User: W53 is the one tryptophan in this target site. It shares a helix with F49, A52, E56 and E57, and a proline-bearing loop and some strands lie nearby. The target is the dinitrogenase iron-molybdenum cofactor biosynthesis domain-containing protein from Bacteria, and the binder is an 80-residue minibinder.
Target sequence: MRFAVPITDGKVSTHFGHCSHFALFDVDEATKAIVGREVIPSPGHQPGFLPAWLAEEGVSVVIASGMGSRARAIFNENHIEVVIGALGDDPEKVVLDYMKGELTTGDNICDH
Starting binder: SRRRRALAREMLELLRNPNREEFAEKGRRNFMRKFELKQELEELEREGASEEDRREMRELDRLMERLREMKMRFRREAQQ

Folding the sequences together gives this model.
Amino acid sequence: MRFAVPITDGKVSTHFGHCSHFALFDVDEATKAIVGREVIPSPGHQPGFLPAWLAEEGVSVVIASGMGSRARAIFNENHIEVVIGALGDDPEKVVLDYMKGELTTGDNICDH
Amino acid sequence: SRRRRALAREMLELLRNPNREEFAEKGRRNFMRKFELKQELEELEREGASEEDRREMRELDRLMERLREMKMRFRREAQQ
């Protein structure tokens, strides 16, 4: 199971489309442990590109503090679950908390 | 076109001599280039794209699928 978290300066970005990098985590579903880590540069703002690009990376879940409704729909079309409103700024902790059912979420800051 | 054929050659070379350290980065670059070429073809289809254009794009799709399969194999092996 592979997670993507948008990051800027090593911290969870406030806006999915304005991050500098994605933190990718491979998680063993049985143990809930991280078994792989990768940080890749964001390819930038291209209409419809980011969901397809992350799907090509094998991403199945995106965790972000905010994301627009159109982007969410495109992720879902690519069979990627989207978790919106994550409140932490440590991308690894956010993923681990999600796996344990302990992730706290707030309002979607990009839901306009 | 010359760009589609050049990309196909690059994908074939990567499949022929896969280097694990370079495979993910080159694969990401090739996917971005293929995505851009697909957008251009979709614009051409409104203007009457040729069968050669469509055939070249289908070849890129097949090669990209093979690259994805190899990438997933490398990832599984790295996690064992």
How does the starting binder meet this site?

Model: Everything here, shapes and rankings alike, comes from a structure prediction model; no experiment has tested it. In the model, binder helix 2 lays F31 and F35 against target F49 and A52, with F31 also reaching W53 and E56. M32 touches P43 and F49, and R28 pairs with E38 and E57. On helix 3, R68 pairs with E56, while K71 and R75 hydrogen-bond to the backbone of E56 and E57. Q79, in the end loop, hydrogen-bonds to D26. This is the first incumbent.

User: Take R to E at position 75 on helix 3, with Q to M at position 79 in the loop. If this variant were made, would it lose grip on the target?

Model: Yes, its predicted grip would loosen greatly, so the incumbent stays. R75 had hydrogen-bonded to the backbone of target E57, though it also sat near R2, a like charge. Q79 had bonded to D26. The model finds no dependable placement for the variant. One likely factor is that E75 brings negative charge towards E57; the pair can't be separated.

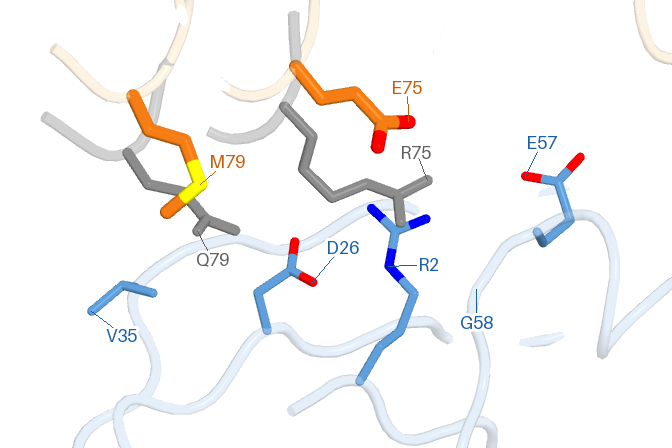
Old side chains are gray, new ones orange and target residues blue: R to E at 75 and Q to M at 79, near target R2, D26 and E57. Dashes in these pictures mark polar contacts in a single prediction; a bond that most other predictions lack is treated as absent in the text.

User: Next, four substitutions: F to Y at position 35 on helix 2, R to M at 68 and K to N at 71 on helix 3, and Q to D at 79. How would they change the binder's engagement with the target?

Model: They are predicted to weaken engagement severely, and none is kept. F35 had packed on F49 and A52, R68 had paired with E56, K71 had bonded to the backbone of E56, and Q79 to D26. No reliable pose remains to show what replaces them. The bundle removes two positive charges facing an acidic helix and puts D79 near D26, which plausibly hurts, but no single change can be blamed.

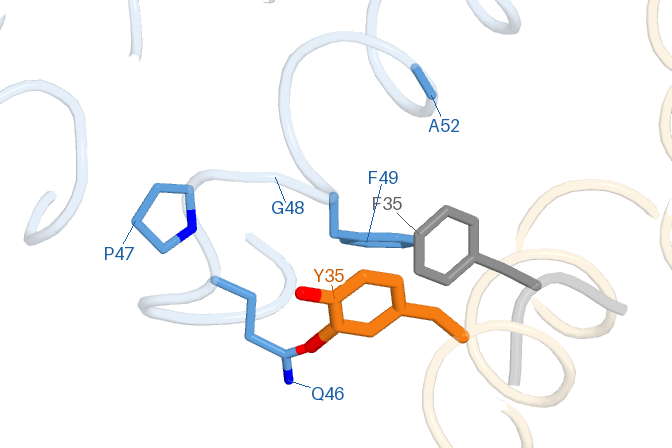
F to Y at binder position 35, beside target F49 and A52.

User: If you can, please tell me: with E to I at position 25, G to K at 27 and R to M at 28, all on helix 2, plus Q to R at 79, does the binder become less sticky toward the target?

Model: No, it is predicted to become stickier, and all four substitutions carry forward. I25 only grazes P41. K27, where G had no steady contact, now pairs with E56 and E57. M28 gives up R28's salt bridges with E38 and E57 but packs on P41, P43 and W53. R79 swaps a hydrogen bond to D26 for a salt bridge. K71 and R75 also pick up E38. A fair inference is that positive charge suits the acidic residues while M suits the prolines and W53.

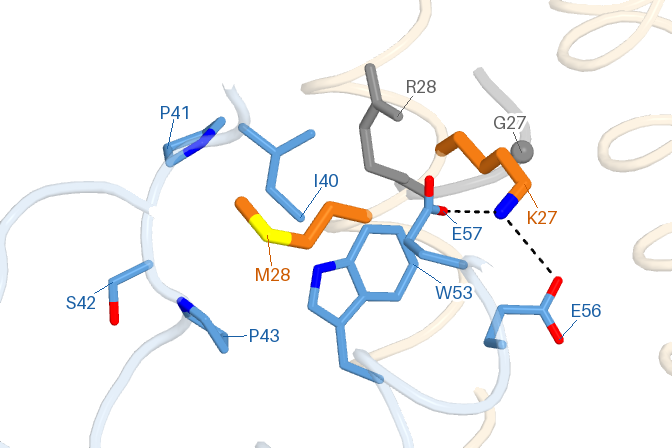
R to M at 28 and G to K at 27, near target P41, P43, W53, E56 and E57.

User: From that incumbent, is the interaction with the target likely to be reinforced by F to I at position 35 and R to N at position 68?

Model: No, it is likely to be badly undermined, by the model's reckoning, and the incumbent stands. F35 had packed on F49 and A52, and R68 had paired with E56. The variant has no trustworthy pose. I35 is greasy but lacks an aromatic ring, and N68 lacks the charge to pair with E56; either loss could matter.

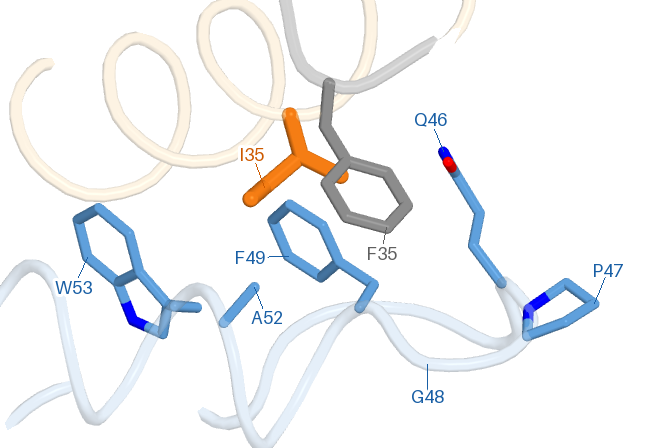
F to I at 35, laid onto the earlier design's pose, near target F49, A52 and W53.

User: Now K to Y at position 34 on helix 2 and K to R at position 71 on helix 3. Would this variant lose grip?

Model: No, its predicted grip would tighten, and both substitutions join the incumbent. Position 34 has no steady target contact before or after. R71 keeps the salt bridges K71 had with E38 and E57, though it now sits near R2, a like charge. Elsewhere, K27 and R68 pack on E56 and R75 pairs with D26, while M28 loses P41. The contacts don't show clearly which substitution helps.

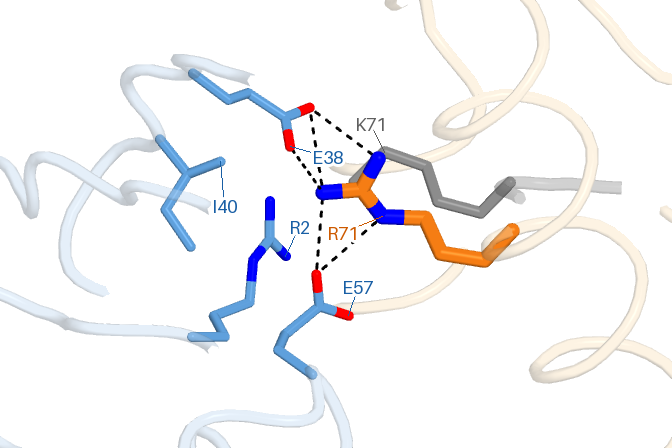
K to R at 71, near target R2, E38 and E57.

User: How would R to M at position 4 on helix 1, with E to Q at position 36 on helix 2, change engagement?

Model: It is predicted to leave engagement about unchanged, so neither is adopted. Neither position holds a steady target contact, before or after. That fits the flat result: swapping side chains that don't touch the target need not alter the interface.

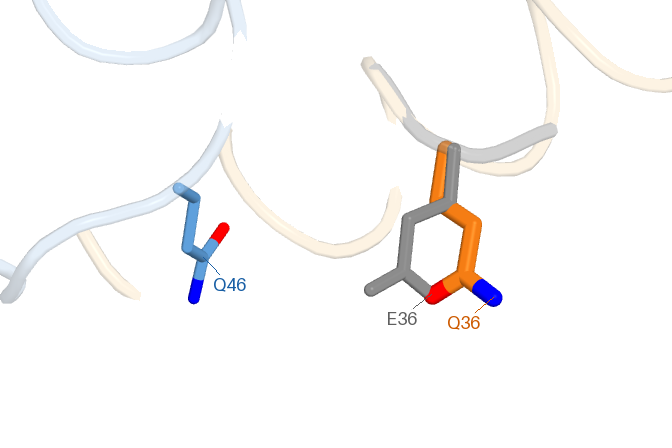
E to Q at 36, with target Q46 nearby.

User: If you can, please tell me: with F to W at position 35 and M to E at position 72 on helix 3, does the binder become less sticky?

Model: No, it is expected to be stickier, and both substitutions are kept. F35 had packed on G48, F49 and A52; W35 holds all three and adds Q46. M72 had no steady contact, whereas E72 pairs with target R2. R75 now pairs with E38 and E57 instead of D26. A larger aromatic surface and an opposite charge for R2 both make sense, but their shares can't be told apart.

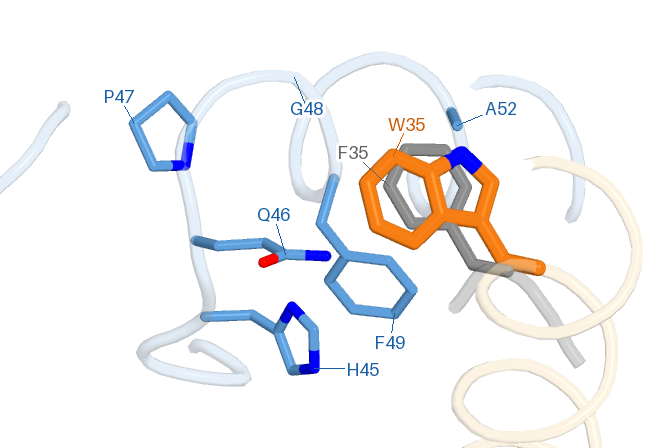
F to W at 35, near target Q46, G48, F49 and A52.

User: Is the interaction likely to be reinforced by A to R at position 24, F to R at 31 and M to K at 32, all on helix 2, with R to K at 75?

Model: No, the prediction is that it is heavily undermined, and the incumbent remains. F31 had packed on F49, A52, W53 and E56, and M32 on P43 and F49. A24 had only brushed W53, and R75 had bridged E38 and E57. The variant gives no usable pose. Putting charge where F31 and M32 met greasy residues is the likeliest trouble.

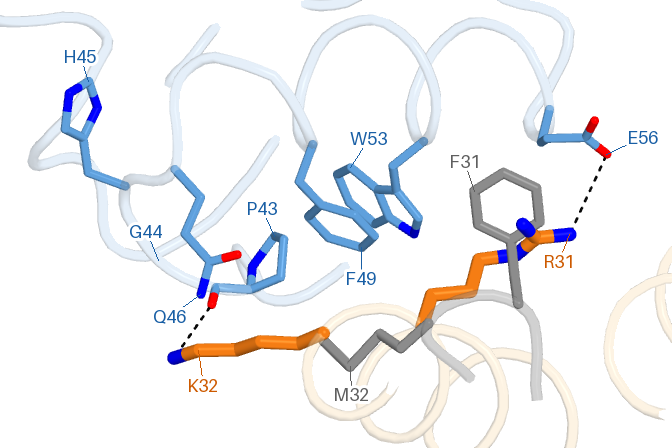
F to R at 31 and M to K at 32, near target P43, F49, W53 and E56.

User: What about R to K at position 71 and R to Q at position 75? Would that variant lose grip?

Model: Yes, its grip is predicted to loosen greatly, so the substitutions are dropped. K71 still pairs with E57 but not E38. Q75 has no steady contact, where R75 had bridged E38 and E57 and bonded to the backbone of E57. K27 also loses E56 and E57. Losing the charge at 75 looks costly, though the two changes came together.

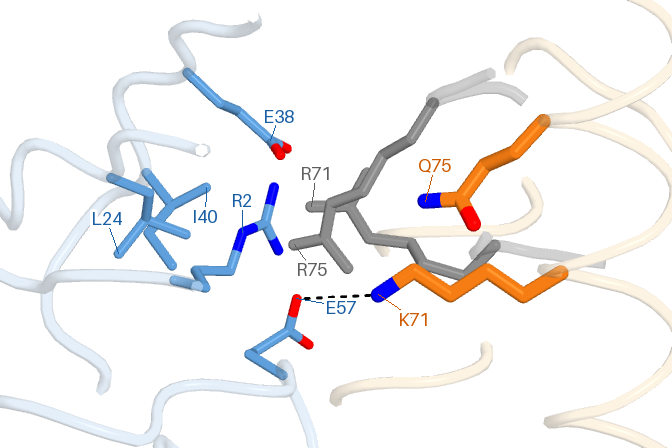
R to Q at 75 and R to K at 71, near target R2, E38 and E57.

User: How would W to F at position 35 with R to I at position 79 change engagement?

Model: It is predicted to weaken engagement, and the incumbent holds. F35 keeps G48, F49 and A52 but misses Q46. R79 had paired with D26 and packed on D26 and V35; I79 touches G36 of the target instead. I carries no charge to answer D26, a plausible cause, but this variant alone can't separate the two.

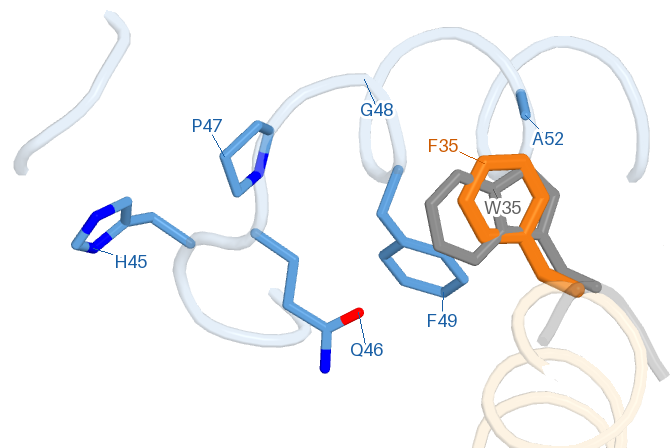
W to F at 35, near target Q46, G48, F49 and A52.

User: If you can, please tell me: with F to W at position 31 and R to V at position 75, does the binder become less sticky?

Model: Yes, less sticky, according to the prediction, and nothing is carried over. W31 touches the same four residues F31 did: F49, A52, W53 and E56. V75 still packs on R2 but has no charge for E38 and E57, and E72 loses its pairing with R2. The contacts point towards position 75 without proving it.

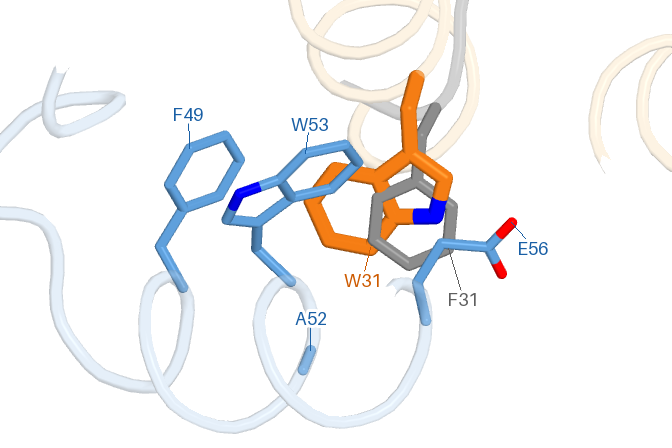
F to W at 31, near target F49, A52, W53 and E56.

User: Four on helix 2: I to M at position 25, M to T at 28, W to F at 35 and E to N at 36. Is the interaction likely to be reinforced?

Model: No, it is likely left about as is, in the model's view, and the incumbent stays. M25 loses I25's contact with P41. T28 drops P43 but stays on W53, with a hydrogen bond. F35 keeps F49 and A52 without Q46 or G48, and position 36 only skims Q46 either way. The retained contacts with W53, F49 and A52 may be enough, or small gains and losses may cancel.

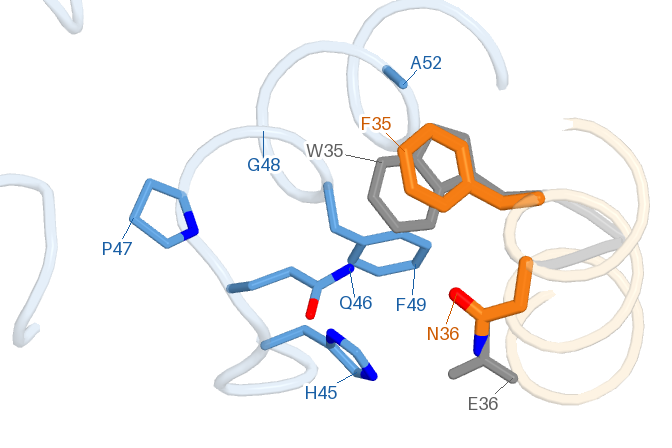
W to F at 35 and E to N at 36, near target Q46, G48, F49 and A52.

User: Would a variant with F to V at position 31 and W to Y at position 35 lose grip?

Model: Yes, its predicted grip would loosen drastically, and the incumbent is unchanged. F31 had covered F49, A52, W53 and E56, and W35 had covered Q46, G48, F49 and A52. No convincing pose survives. V31 is smaller and has no ring, while Y35 brings a polar hydroxyl to a largely greasy patch; either or both may be at fault.

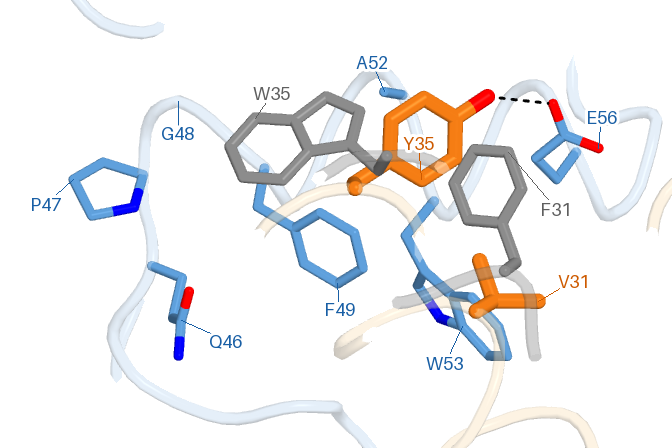
W to Y at 35 and F to V at 31, near target F49, A52, W53 and E56.

User: How would W to F at position 35 with E to Q at position 36 change engagement?

Model: It is predicted to leave engagement about the same, so the incumbent stays. F35 still packs on F49 and A52, losing Q46 and G48, and Q36 loses a faint touch on Q46. K27 gains W53. An aromatic, greasy side chain at 35 seems to be enough here, whether F or W.

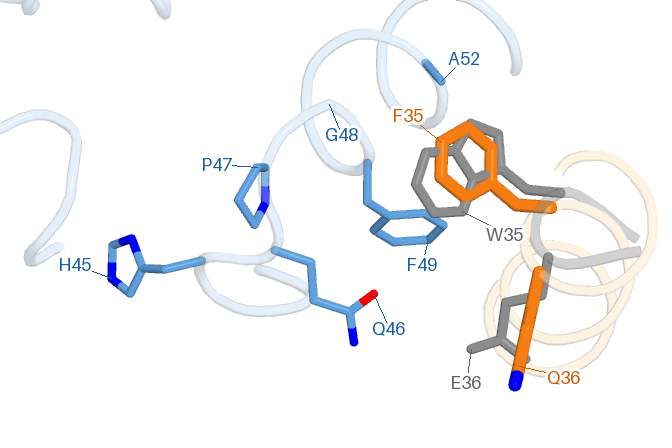
W to F at 35 and E to Q at 36, near target Q46, G48, F49 and A52.

User: If you can, please tell me: with R to E at position 75 and R to N at position 79, does the binder become less sticky?

Model: Yes, less sticky, the model predicts, and both are rejected. E75 does pair with R2, but it sits near the like charges E38 and E57, which R75 had bridged, and E72 loses R2. N79 gives up D26 and V35 and only brushes R37 of the target. Repulsion at E38 and E57 probably outweighs the gain at R2.

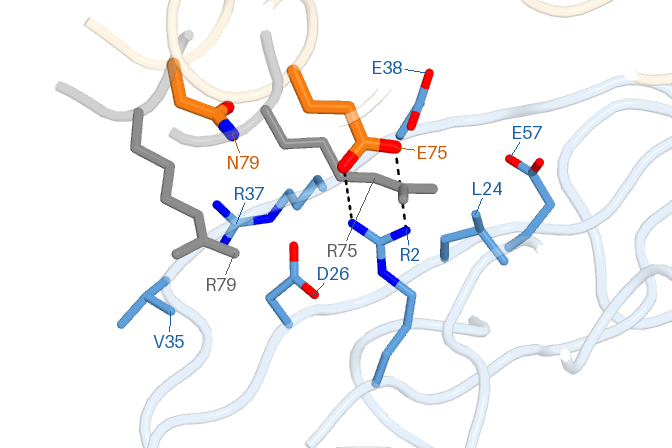
R to E at 75 and R to N at 79, near target R2, D26, E38 and E57.

User: Is the interaction likely to be reinforced by I to E at position 25, M to R at 28, W to F at 35 and E to Q at 36?

Model: No, it is likely to be strongly undermined, on the prediction, and the incumbent stands. R28 bridges E38 and E57 and stays on W53, but P43 is lost. E25 loses P41, and K27 and R71 lose their salt bridges with E57. The W to F and E to Q pair alone was predicted to be neutral, so suspicion falls on positions 25 and 28, perhaps because R28 competes with K27 and R71 for E57.

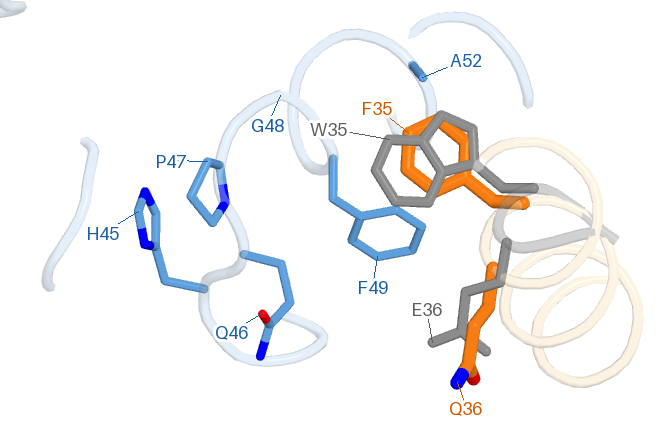
W to F at 35 and E to Q at 36, near target Q46, G48, F49 and A52.

User: Now F to I at position 31, M to H at 32, R to F at 71 and R to W at 75. Would this variant lose grip?

Model: Yes, its grip is predicted to loosen greatly, and none is kept. F31 and M32 had covered F49, with W53 and P43 beside it; R71 and R75 had bridged E38 and E57. The model offers no firm placement. Losing two positive charges opposite acidic residues is a likely part of it, but four changes at once hide the shares.

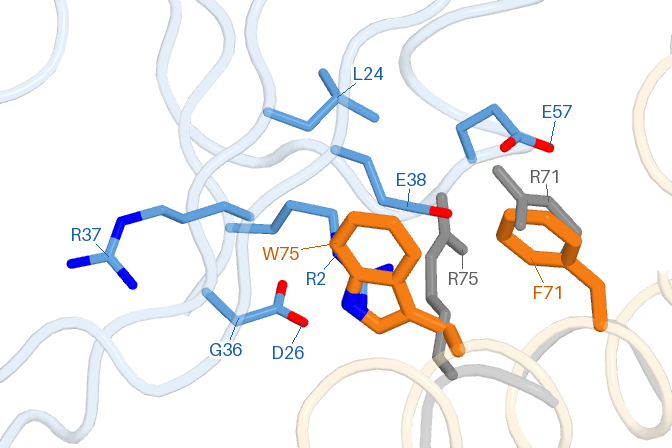
R to W at 75 and R to F at 71, laid onto the earlier design's pose, near target R2, D26, E38 and E57.

User: How would M to R at position 28 with R to D at position 79 change engagement?

Model: It is predicted to weaken engagement severely, so the incumbent is untouched. R28 bridges E38 and E57 but leaves P43 and W53, and K27 loses E56 and E57. D79 has no steady contact, where R79 had paired with D26. A negative charge near D26 is an unpromising swap, though position 28 may share the blame.

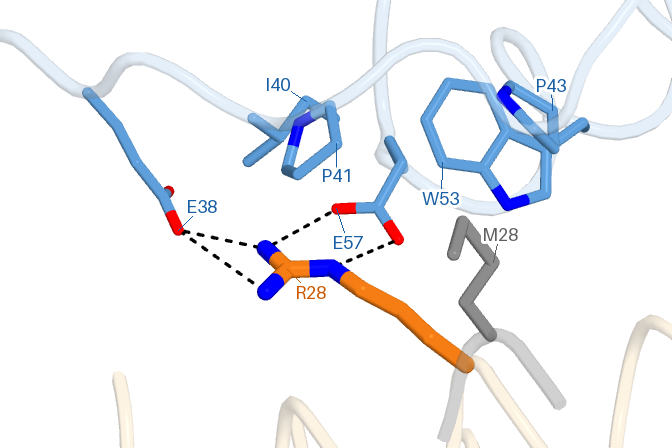
M to R at 28, near target E38, P43, W53 and E57.

User: Which design stands as the overall best?

Model: The incumbent with I25, K27, M28, Y34, W35, R71, E72 and R79, predicted to be far better than the start.
Final binder: SRRRRALAREMLELLRNPNREEFAIKKMRNFMRYWELKQELEELEREGASEEDRREMRELDRLMERLREMRERFRREARQ

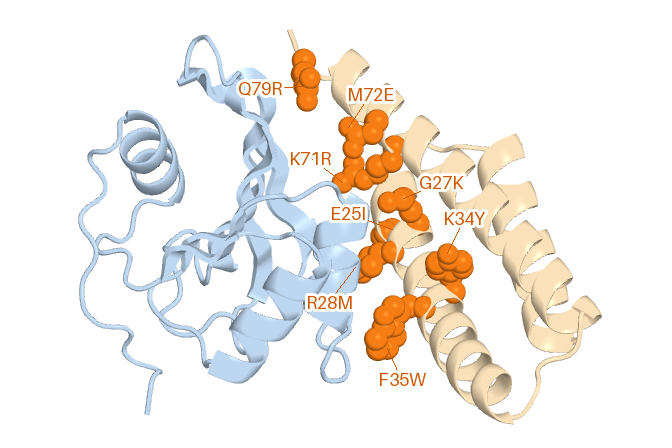
The whole final complex, target pale blue and binder pale orange, with the side chains that differ from the start as orange spheres.

User: So what does this target want from a binder?

Model: The predictions favor a greasy helix 2 beside a positively charged helix 3. Positions 31 and 35 face F49 and A52, and want aromatic side chains. At 35, F and W look nearly interchangeable, while variants with Y or I fared much worse. At 31, W kept F's contacts, but R, V and I all came in heavily losing bundles. M32 suits P43 and F49; K and H there also came with large losses.

Positive charge belongs opposite the acids: K27 and R68 for E56, R71 and R75 for E38 and E57, R79 for D26. Every replacement of R75 came with a predicted loss, even K, though never on its own. E72 answers R2. Position 28 is subtler: M and T were tolerated, whereas returning to R came with large losses, always alongside other changes. Positions 4, 34 and 36 make little or no contact, so they offer little leverage.

What to avoid, on these predictions, is charge in the F49 and W53 patch, and negative charge facing D26, E38 or E57.